# Nanobody variants against Q9LMT1

A helical serine stands out at this site on the target, UniProt Q9LMT1: both its side chain and its backbone hydrogen-bond to the starting nanobody's CDR3 loop. All structures and binding changes here come from computation, with nothing measured at the bench.

Target sequence: MLEKESDLTAMEKPNNKHAADSFSSEDLVSPVKKAKKSEEVSGGGEAVAAVGNREAEEDKPSFVSEEKKEFLVEADVAEDKGARHTMEDVWVVLPDASLDFPGTLRCAHFAIYDGHGGRLAAEFAKKHLHLNVLSAGLPRELLDVKVAKKAILEGFRKTDELLLQKSVSGGWQDGATAVCVWILDQKVFVANIGDAKAVLARSSTTNELGNHTEAGNPLKAIVLTREHKAIYPQERSRIQKSGGVISSNGRLQGRLEVSRAFGDRHFKKFGVSATPDIHAFELTERENFMILGCDGLWEVFGPSDAVGFVQKLLKEGLHVSTVSRRLVKEAVKERRCKDNCTAIVIVFKRV

Starting nanobody: QVQLVESGGGLVQAGGSLRLSCAASGSIESSYAMGWYRQAPGKQRELVAAIHSKGSTRYADSVKGRFTISRGNAKNTVYLQMNSLSVEDTAVYYCAAEVETEDEHEGFWYTEYYWGQGTQVTVSS

Co-folded model of the target and the binder:
């Protein structure tokens, strides 16, 4: 759990290989629909989580058919420098993300941090974000969607606050984008800043009988995140009101393309924000898997393309570790992705 | 809705060249990729070339070195330059685009492939 929280120069990973996906997994499966209107803004109350403790079911025979579905979550990551000399992507795979905050709700966490200007901001976010979200009150006993979203928002704010302090004292100019997932029981929360992306593979509404759904019907690719770039209207407005200038190449002050990130301390005064978009959805039988990826993956894979690639491999019976590795290998070797490429594949299995 | 219109097909002698164009109408700024597929009689539709919104390209092995995909201004047009054509290149060529559409009811964004009606390319010996 604890790396030296005071030593920023020690935050750099000793090596490029993902050292561990060792934090074990819980289960997950995904969403119904997002409230359409100003969904980033209000959200409203969500449905309560179903509780799946066996003990209650045995005391009530009619309760045995309760809908508390058991979903197994299998996830793995793969990464590659691509054509770059350095690896600035950082990742988290925590199928059991309870840490020192035990509770009855399943808690899983997955993230990709795409560093720019160095790896230091991405490493800092890896070390601190999830802990700050837990400390901010991420629900561990009774699911409350508003409380969960509030904890995630505060975790991002606190993580960036601490990173900026460390950046001043350490002379860091690094930044990092993020795409993050928390799974609490059967509810999935997706949070993002920047241009990394989360994509969900979901069965169509005309669900096939079990034997035919994957063979005959391609899964639909659902993009769960919106990119944050300086040229997009809401982002541009904030930047310009803060005195930032967006050049003809679409970059803030001619340099920074993303409008939200951790760190980037010199751009914070021009409206660069660490405030995430957050979406939440319920796991049902329709959600098959998610793909999280840095912008390198999505430069050579469109969302439907990636979903189809992964679906094909899963239908061949390949384990998620092989699937994630094959996805990144395809991006780098066959499709010649030039940038760092990192992908997490999260598979939902009904039991 | 996105509509794709191909042009530039026709009859050409082996060894010759042809340039296909595809123009997208509608809301295309959410396109992740555009490209070309082809289908010869009795065969399955196959990828010929694709270009992603950030410029990376892909080609089928059978056309590498002979065909070039490129994007026009504003990213709503793609071209396929086909050189050194042979009779095996005879097919209907379809433009395709992977486009993101917001589902106003659900508030999510779906991606789908959209297809043109196709343009015939015939290579005579």
């Amino acid at each position: 759990m604890l790396e030296k929280e005071s030593d920023l120069t020690a935050m750099e990973k000793p090596n490029n290989k993902h050292a561990a996906d060792s934090f074990s997994s819980e289960d997950l499966v995904s969403p119904v629909k997002k409230a359409k209107k100003s969904e980033e803004v209000s959200g409203g109350g969500e449905a309560v989580a179903a509780v799946g403790n066996r003990e209650a079911e045995e005391d009530k025979p009619s309760f045995v058919s309760e809908e508390k579905k058991e979903f197994l979550v299998e996830a793995d990551v793969a990464e590659d420098k691509g054509a770059r000399h350095t690896m600035e992507d950082v990742w988290v795979v925590l199928p059991d993300a309870s840490l020192d905050f035990p509770g009855t709700l399943r808690c899983a966490h997955f993230a990709i941090y795409d560093g720019h200007g160095g790896r230091l901001a991405a490493e800092f976010a890896k070390k601190h974000l999830h802990l700050n979200v837990l400390s901010a009150g991420l629900p561990r006993e009774l699911l409350d969607v508003k409380v969960a979203k509030k904890a995630i928002l505060e975790g991002f704010r606190k993580t960036d606050e601490l990173l900026l302090q460390k950046s001043v004292s350490g002379g860091w100019q690094d930044g990092a984008t993020a795409v993050c997932v928390w799974i609490l029981d059967q509810k999935v929360f997706v949070a993002n800043i920047g241009d990394a992306k989360a994509v969900l593979a979901r069965s169509s509404t005309t669900n096939e009988l079990g034997n035919h759904t994957e063979a005959g019907n391609p899964l639909k690719a659902i993009v769960l995140t919106r990119e944050h770039k300086a040229i997009y209207p809401q982002e541009r407005s904030r930047i310009q009101k803060s005195g930032g200038v967006i050049s003809s190449n679409g970059r803030l002050q001619g340099r920074l393309e993303v409008s939200r990130a951790f760190g980037d301390r010199h751009f914070k005064k021009f409206g660069v924000s660490a405030t995430p978009d957050i979406h939440a959805f319920e796991l049902t039988e329709r959600e098959n898997f998610m793909i999280l990826g840095c912008d390198g993956l999505w430069e050579v894979f469109g969302p439907s393309d990636a979903v189809g690639f992964v679906q094909k491999l899963l239908k061949e019976g390949l384990h998620v570790s092989t699937v994630s590795r094959r996805l990144v290998k395809e991006a780098v070797k066959e499709r010649r992705c030039k940038d760092n490429c990192t992908a997490i594949v999260i598979v939902f299995k009904r039991v | 809705q996105v509509q794709l219109v191909e042009s530039g097909g026709g009859l050409v002698q082996a060894g010759g060249s042809l340039r296909l164009s595809c123009a997208a109408s509608g809301s295309i700024e959410s396109s992740y990729a555009m490209g070309w597929y082809r289908q010869a009689p009795g065969k399955q539709r196959e990828l010929v070339a694709a270009i992603h919104s950030k410029g990376s390209t892909r080609y089928a092995d059978s056309v590498k070195g002979r065909f070039t995909i490129s994007r026009g201004n504003a990213k709503n047009t793609v071209y396929l330059q086909m050189n050194s054509l042979s009779v095996e290149d005879t097919a209907v060529y379809y433009c395709a685009a992977e486009v993101e559409t917001e589902d106003e009811h659900e508030g999510f964004w779906y991606t789908e492939y959209y297809w043109g009606q196709g343009t015939q390319v015939t290579v005579s010996s």

Residues are numbered sequentially along each chain, without an antibody scheme. Each round makes one swap in the template, the best design so far.

## CDR2 and the middle of CDR3

Round 1 puts asparagine in place of the binder's Arg58, a CDR2 residue that forms a salt bridge with target Asp305 and lies against the like-charged Arg335. Relative to the template, the swap probably makes the predicted interaction weaker, and it is dropped. Asn58 still touches Arg335, and new salt bridges form elsewhere as the binder shifts, but they may not make up for losing Asp305.

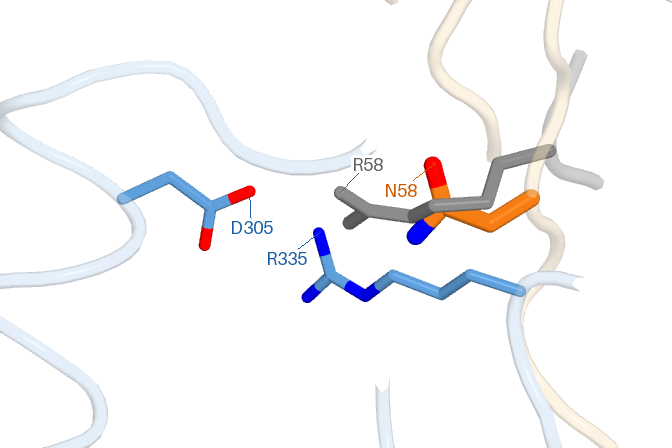
Asparagine (orange) in place of Arg58 (gray), with target Asp305 and Arg335 in blue. The close-ups each come from a single predicted structure, whose polar contacts are dashed; the text follows the consensus of the predictions, so the two can differ.

Round 2 tries phenylalanine in place of CDR2's Lys54, which rests on target Glu299 near Lys229. With this swap, the modelled complex is far weaker, so lysine stays. No reliable binding arrangement emerges; an aromatic ring may be ill suited to these charged surroundings.

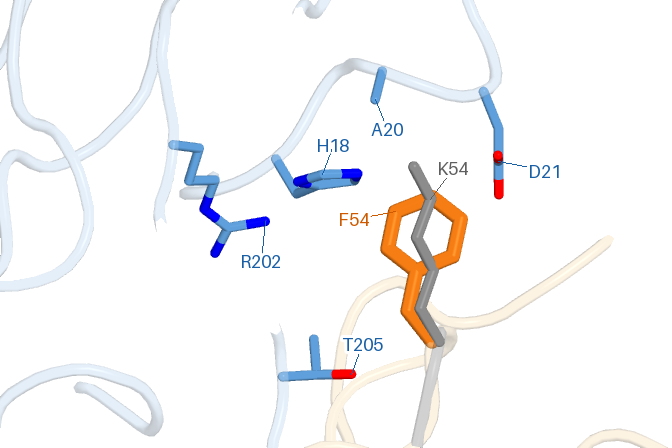
Phenylalanine in place of Lys54, overlaid, with target His18, Asp21 and Arg202.

Round 3 places asparagine in place of CDR3's Glu106, the salt-bridge partner of target Arg202. For this variant, predicted affinity falls sharply, and the template stands. The binder cannot be placed with confidence, leaving the cause unclear.

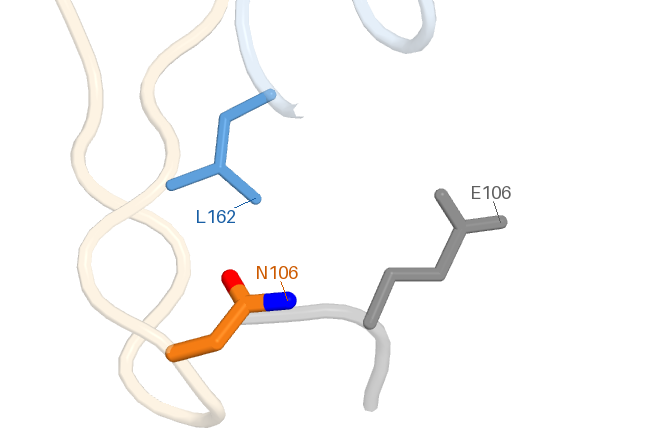
Asparagine in place of Glu106, overlaid, with target Leu162.

Round 4 has alanine in place of CDR2's Ser56, which hydrogen-bonds to the backbone of target Glu299. The swap makes the computed interaction far weaker than the template's and is discarded. The new contacts are uncertain, but removing the hydroxyl plausibly costs the loop an anchor.

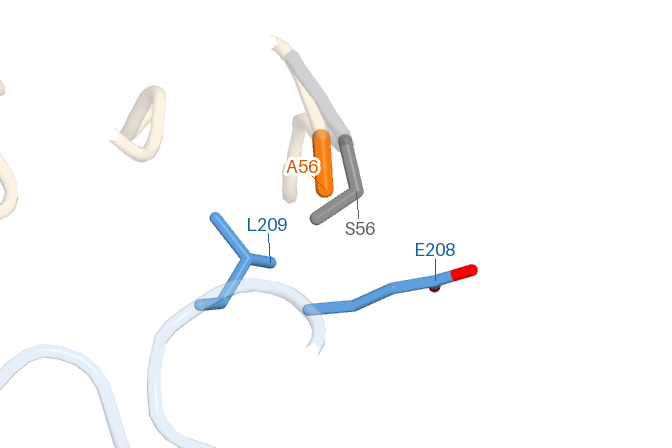
Alanine in place of Ser56, overlaid, with target Glu208 and Leu209.

Round 5 puts threonine in place of the binder's Glu106, again removing the charge paired with target Arg202. When threonine is introduced, the predicted complex is tighter, and this becomes the template. The binder shifts, and Thr106 has no consistent target contact. The salt bridge thus appears dispensable, though the contacts do not explain why threonine and asparagine fare so differently.

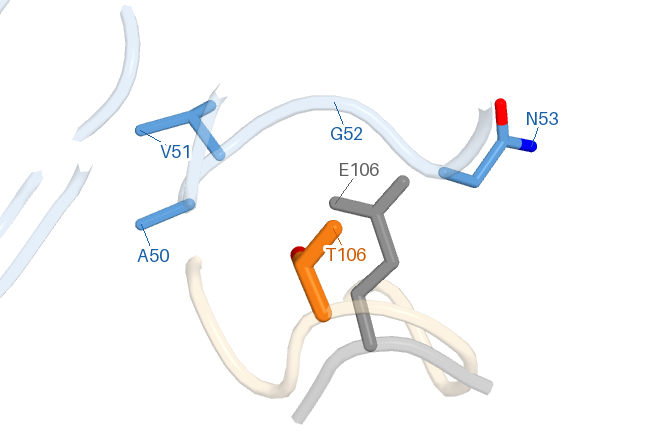
Threonine in place of Glu106, overlaid, with target Ala50 through Asn53.

## The Val223 strand and the Glu299 patch

Round 6 tries tyrosine in place of CDR3's Trp109, which touches target His18, Val223 and Arg226 and pairs backbone to backbone with Val223. Expected affinity falls far below the template's, so tryptophan stays. Tyr109 keeps the backbone bond, but the binder docks differently, with the ring against target Pro31 and Lys34. The larger indole may help hold this template's orientation.

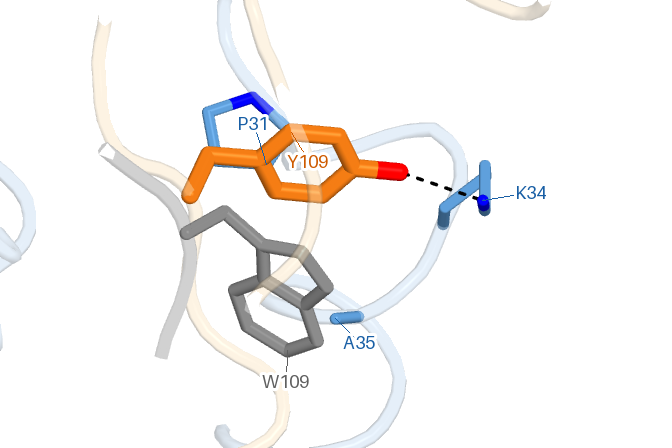
Tyrosine in place of Trp109, overlaid, with target Pro31, Lys34 and Ala35.

Round 7 brings tyrosine in place of the binder's Ser56, which now only grazes target Glu299 and Val300. The swap makes the predicted interaction much weaker and is not kept. No dependable placement results. Since alanine also fares badly, this position may need both small size and polarity.

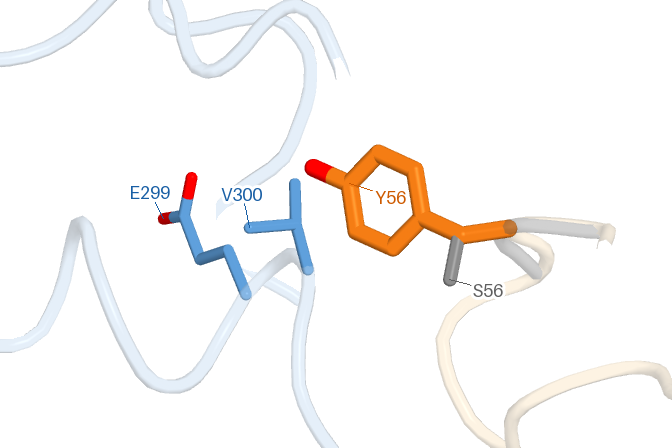
Tyrosine in place of Ser56, overlaid, with target Glu299 and Val300.

Round 8 has tyrosine in place of CDR2's His52, which lies against target Glu299 and Val300 and hydrogen-bonds to the backbones of Trp298 and Glu299. With tyrosine there, the modelled complex is tighter, and the swap joins Thr106 in the template. In a shifted arrangement, Tyr52 covers target Val300 and Phe301 and hydrogen-bonds to Arg335 and the Val300 backbone. Better packing on these nonpolar residues is a likely reason.

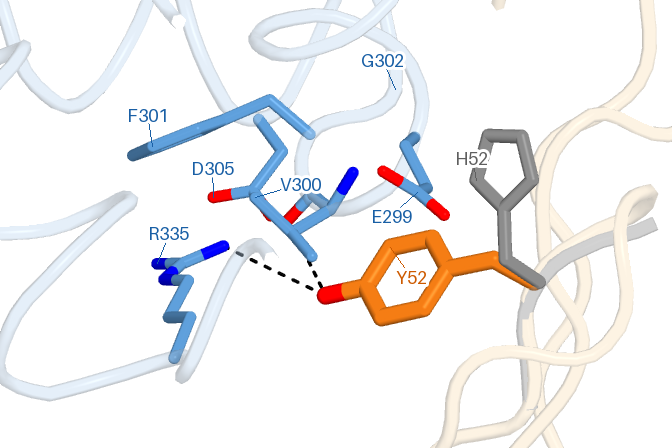
Tyrosine in place of His52, overlaid, with target Glu299, Val300, Phe301 and Arg335.

## CDR3 along the strand edge

Round 9 puts methionine in place of CDR3's His105, which has no lasting contact with the target. Predicted affinity stays about level, and the template is unchanged. Met105 reaches target His18, and nearby binder residues also meet the target's N-terminal stretch, apparently to little benefit.

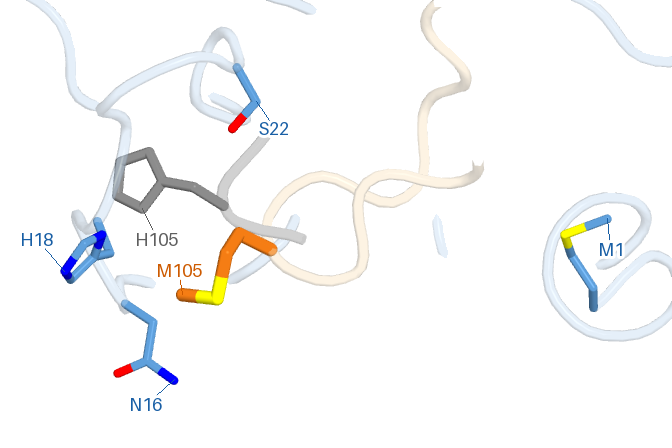
Methionine in place of His105, with target Met1, Asn16, His18 and Ser22.

Round 10 repeats tyrosine in place of the binder's Trp109, now resting on target Val223 and Arg226. Relative to the template, the swap makes the computed interaction neither clearly stronger nor weaker, and tryptophan is retained. Tyr109 preserves the Val223 backbone bond and the Arg226 contact. Only position 52 has changed since round 6, suggesting that Tyr52 steadies the binder enough to tolerate the smaller ring.

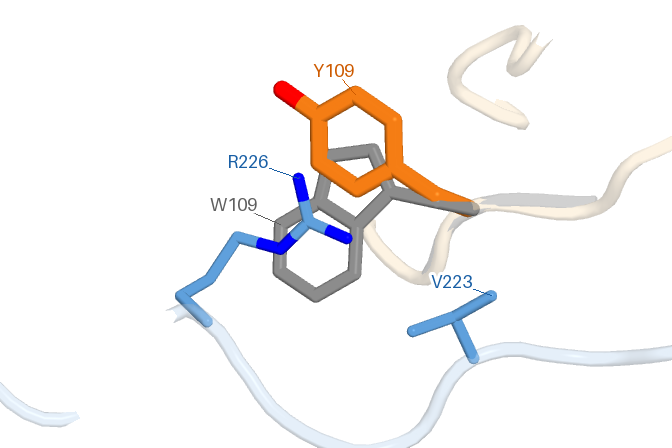
Tyrosine in place of Trp109, overlaid, with target Val223 and Arg226.

Round 11 tries asparagine in place of CDR3's Thr111, which pairs with the backbone of target Ala221, touches Pro303 and hydrogen-bonds to Ser304, the helical serine. When asparagine is introduced, the predicted complex is far weaker, so threonine stays. The variant has no trustworthy docking geometry. Its longer amide probably cannot reproduce threonine's close fit between strand and helix.

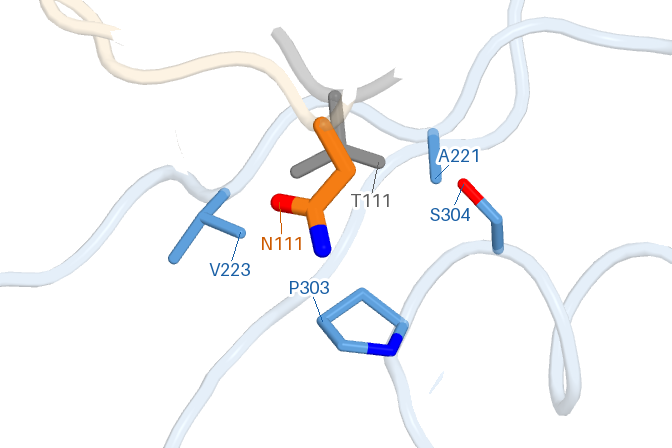
Asparagine in place of Thr111, with target Ala221, Val223, Pro303 and Ser304.

## The Arg202 and Val300 sides of the site

Round 12 has glutamate in place of the binder's His105, still without a regular partner. For this variant, predicted affinity rises, and it becomes the template. Glu105 forms salt bridges with target Arg202 and Arg286, while a shift pairs the binder's Asp103 with target Lys220. Matching this basic surface with negative charge likely accounts for the gain.

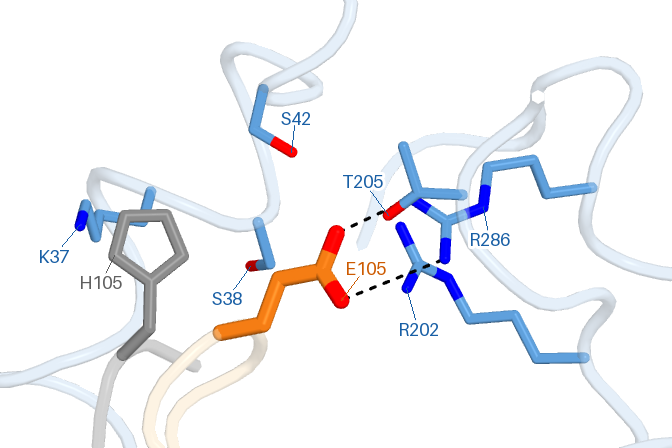
Glutamate in place of His105, overlaid, with target Arg202, Thr205 and Arg286.

Round 13 puts methionine in place of the binder's Tyr52, which sits on target Glu299, Val300 and Phe301 and hydrogen-bonds to the Val300 backbone. The swap leaves the modelled interaction about as strong as before, and tyrosine remains. Met52 covers the same residues without the hydrogen bond. This suggests packing matters most here, although new CDR1 contacts could be compensating.

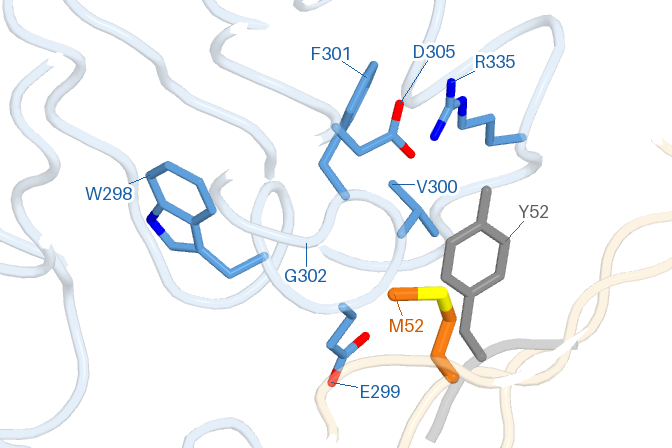
Methionine in place of Tyr52, with target Glu299, Val300 and Phe301.

Round 14 tries asparagine in place of the binder's Glu105, the partner of target Arg202 and Arg286. With this swap, the predicted complex is weaker, and glutamate is kept. Asn105 merely brushes target Asp27, and the binder's Asp103 loses its bridge to Lys220. As histidine and methionine also trail glutamate, charge seems to be what counts.

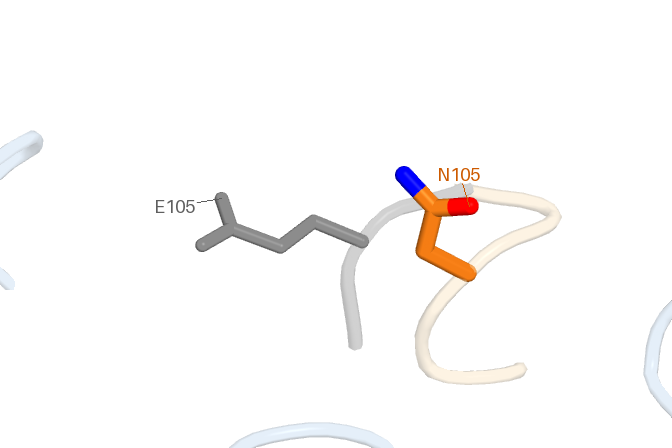
Asparagine in place of Glu105, with the old binder overlaid on the new.

## The whole interface

The best design is the round 12 template, carrying Tyr52, Glu105 and Thr106. Its predicted binding is far better than the starting nanobody's, and its interface is modelled with confidence.

Final sequence: QVQLVESGGGLVQAGGSLRLSCAASGSIESSYAMGWYRQAPGKQRELVAAIYSKGSTRYADSVKGRFTISRGNAKNTVYLQMNSLSVEDTAVYYCAAEVETEDEETGFWYTEYYWGQGTQVTVSS

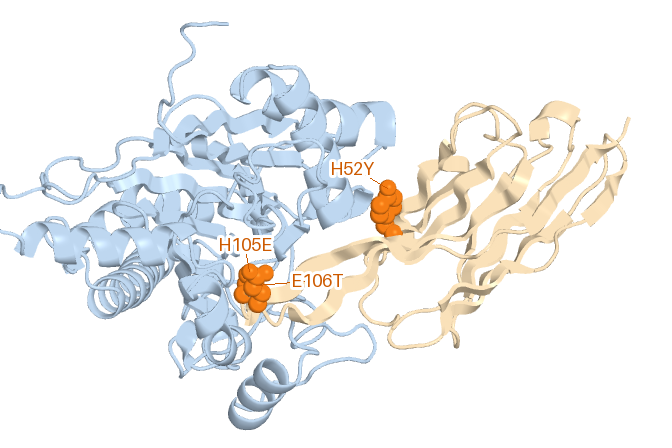
The final complex, with the target pale blue, the binder pale orange and the changed side chains as orange spheres.

The predictions favor a CDR3 whose positions 109 and 111 pair with the target backbone at Val223 and Ala221, with threonine at 111 bonding to Ser304. Tryptophan is the safer ring at 109, since tyrosine's effect depends on the template. The binder's Glu98, Glu100, Phe108 and Tyr110 also line the interface, though no swap tests them.

They also favor an acid at binder position 105, facing target Arg202 and Arg286, and threonine at 106. In CDR2 they prefer tyrosine or methionine at 52 over target Val300 and Phe301, lysine at 54, serine at 56 and probably arginine at 58. They argue against phenylalanine at 54, alanine or tyrosine at 56, and asparagine at 105, 106 or 111.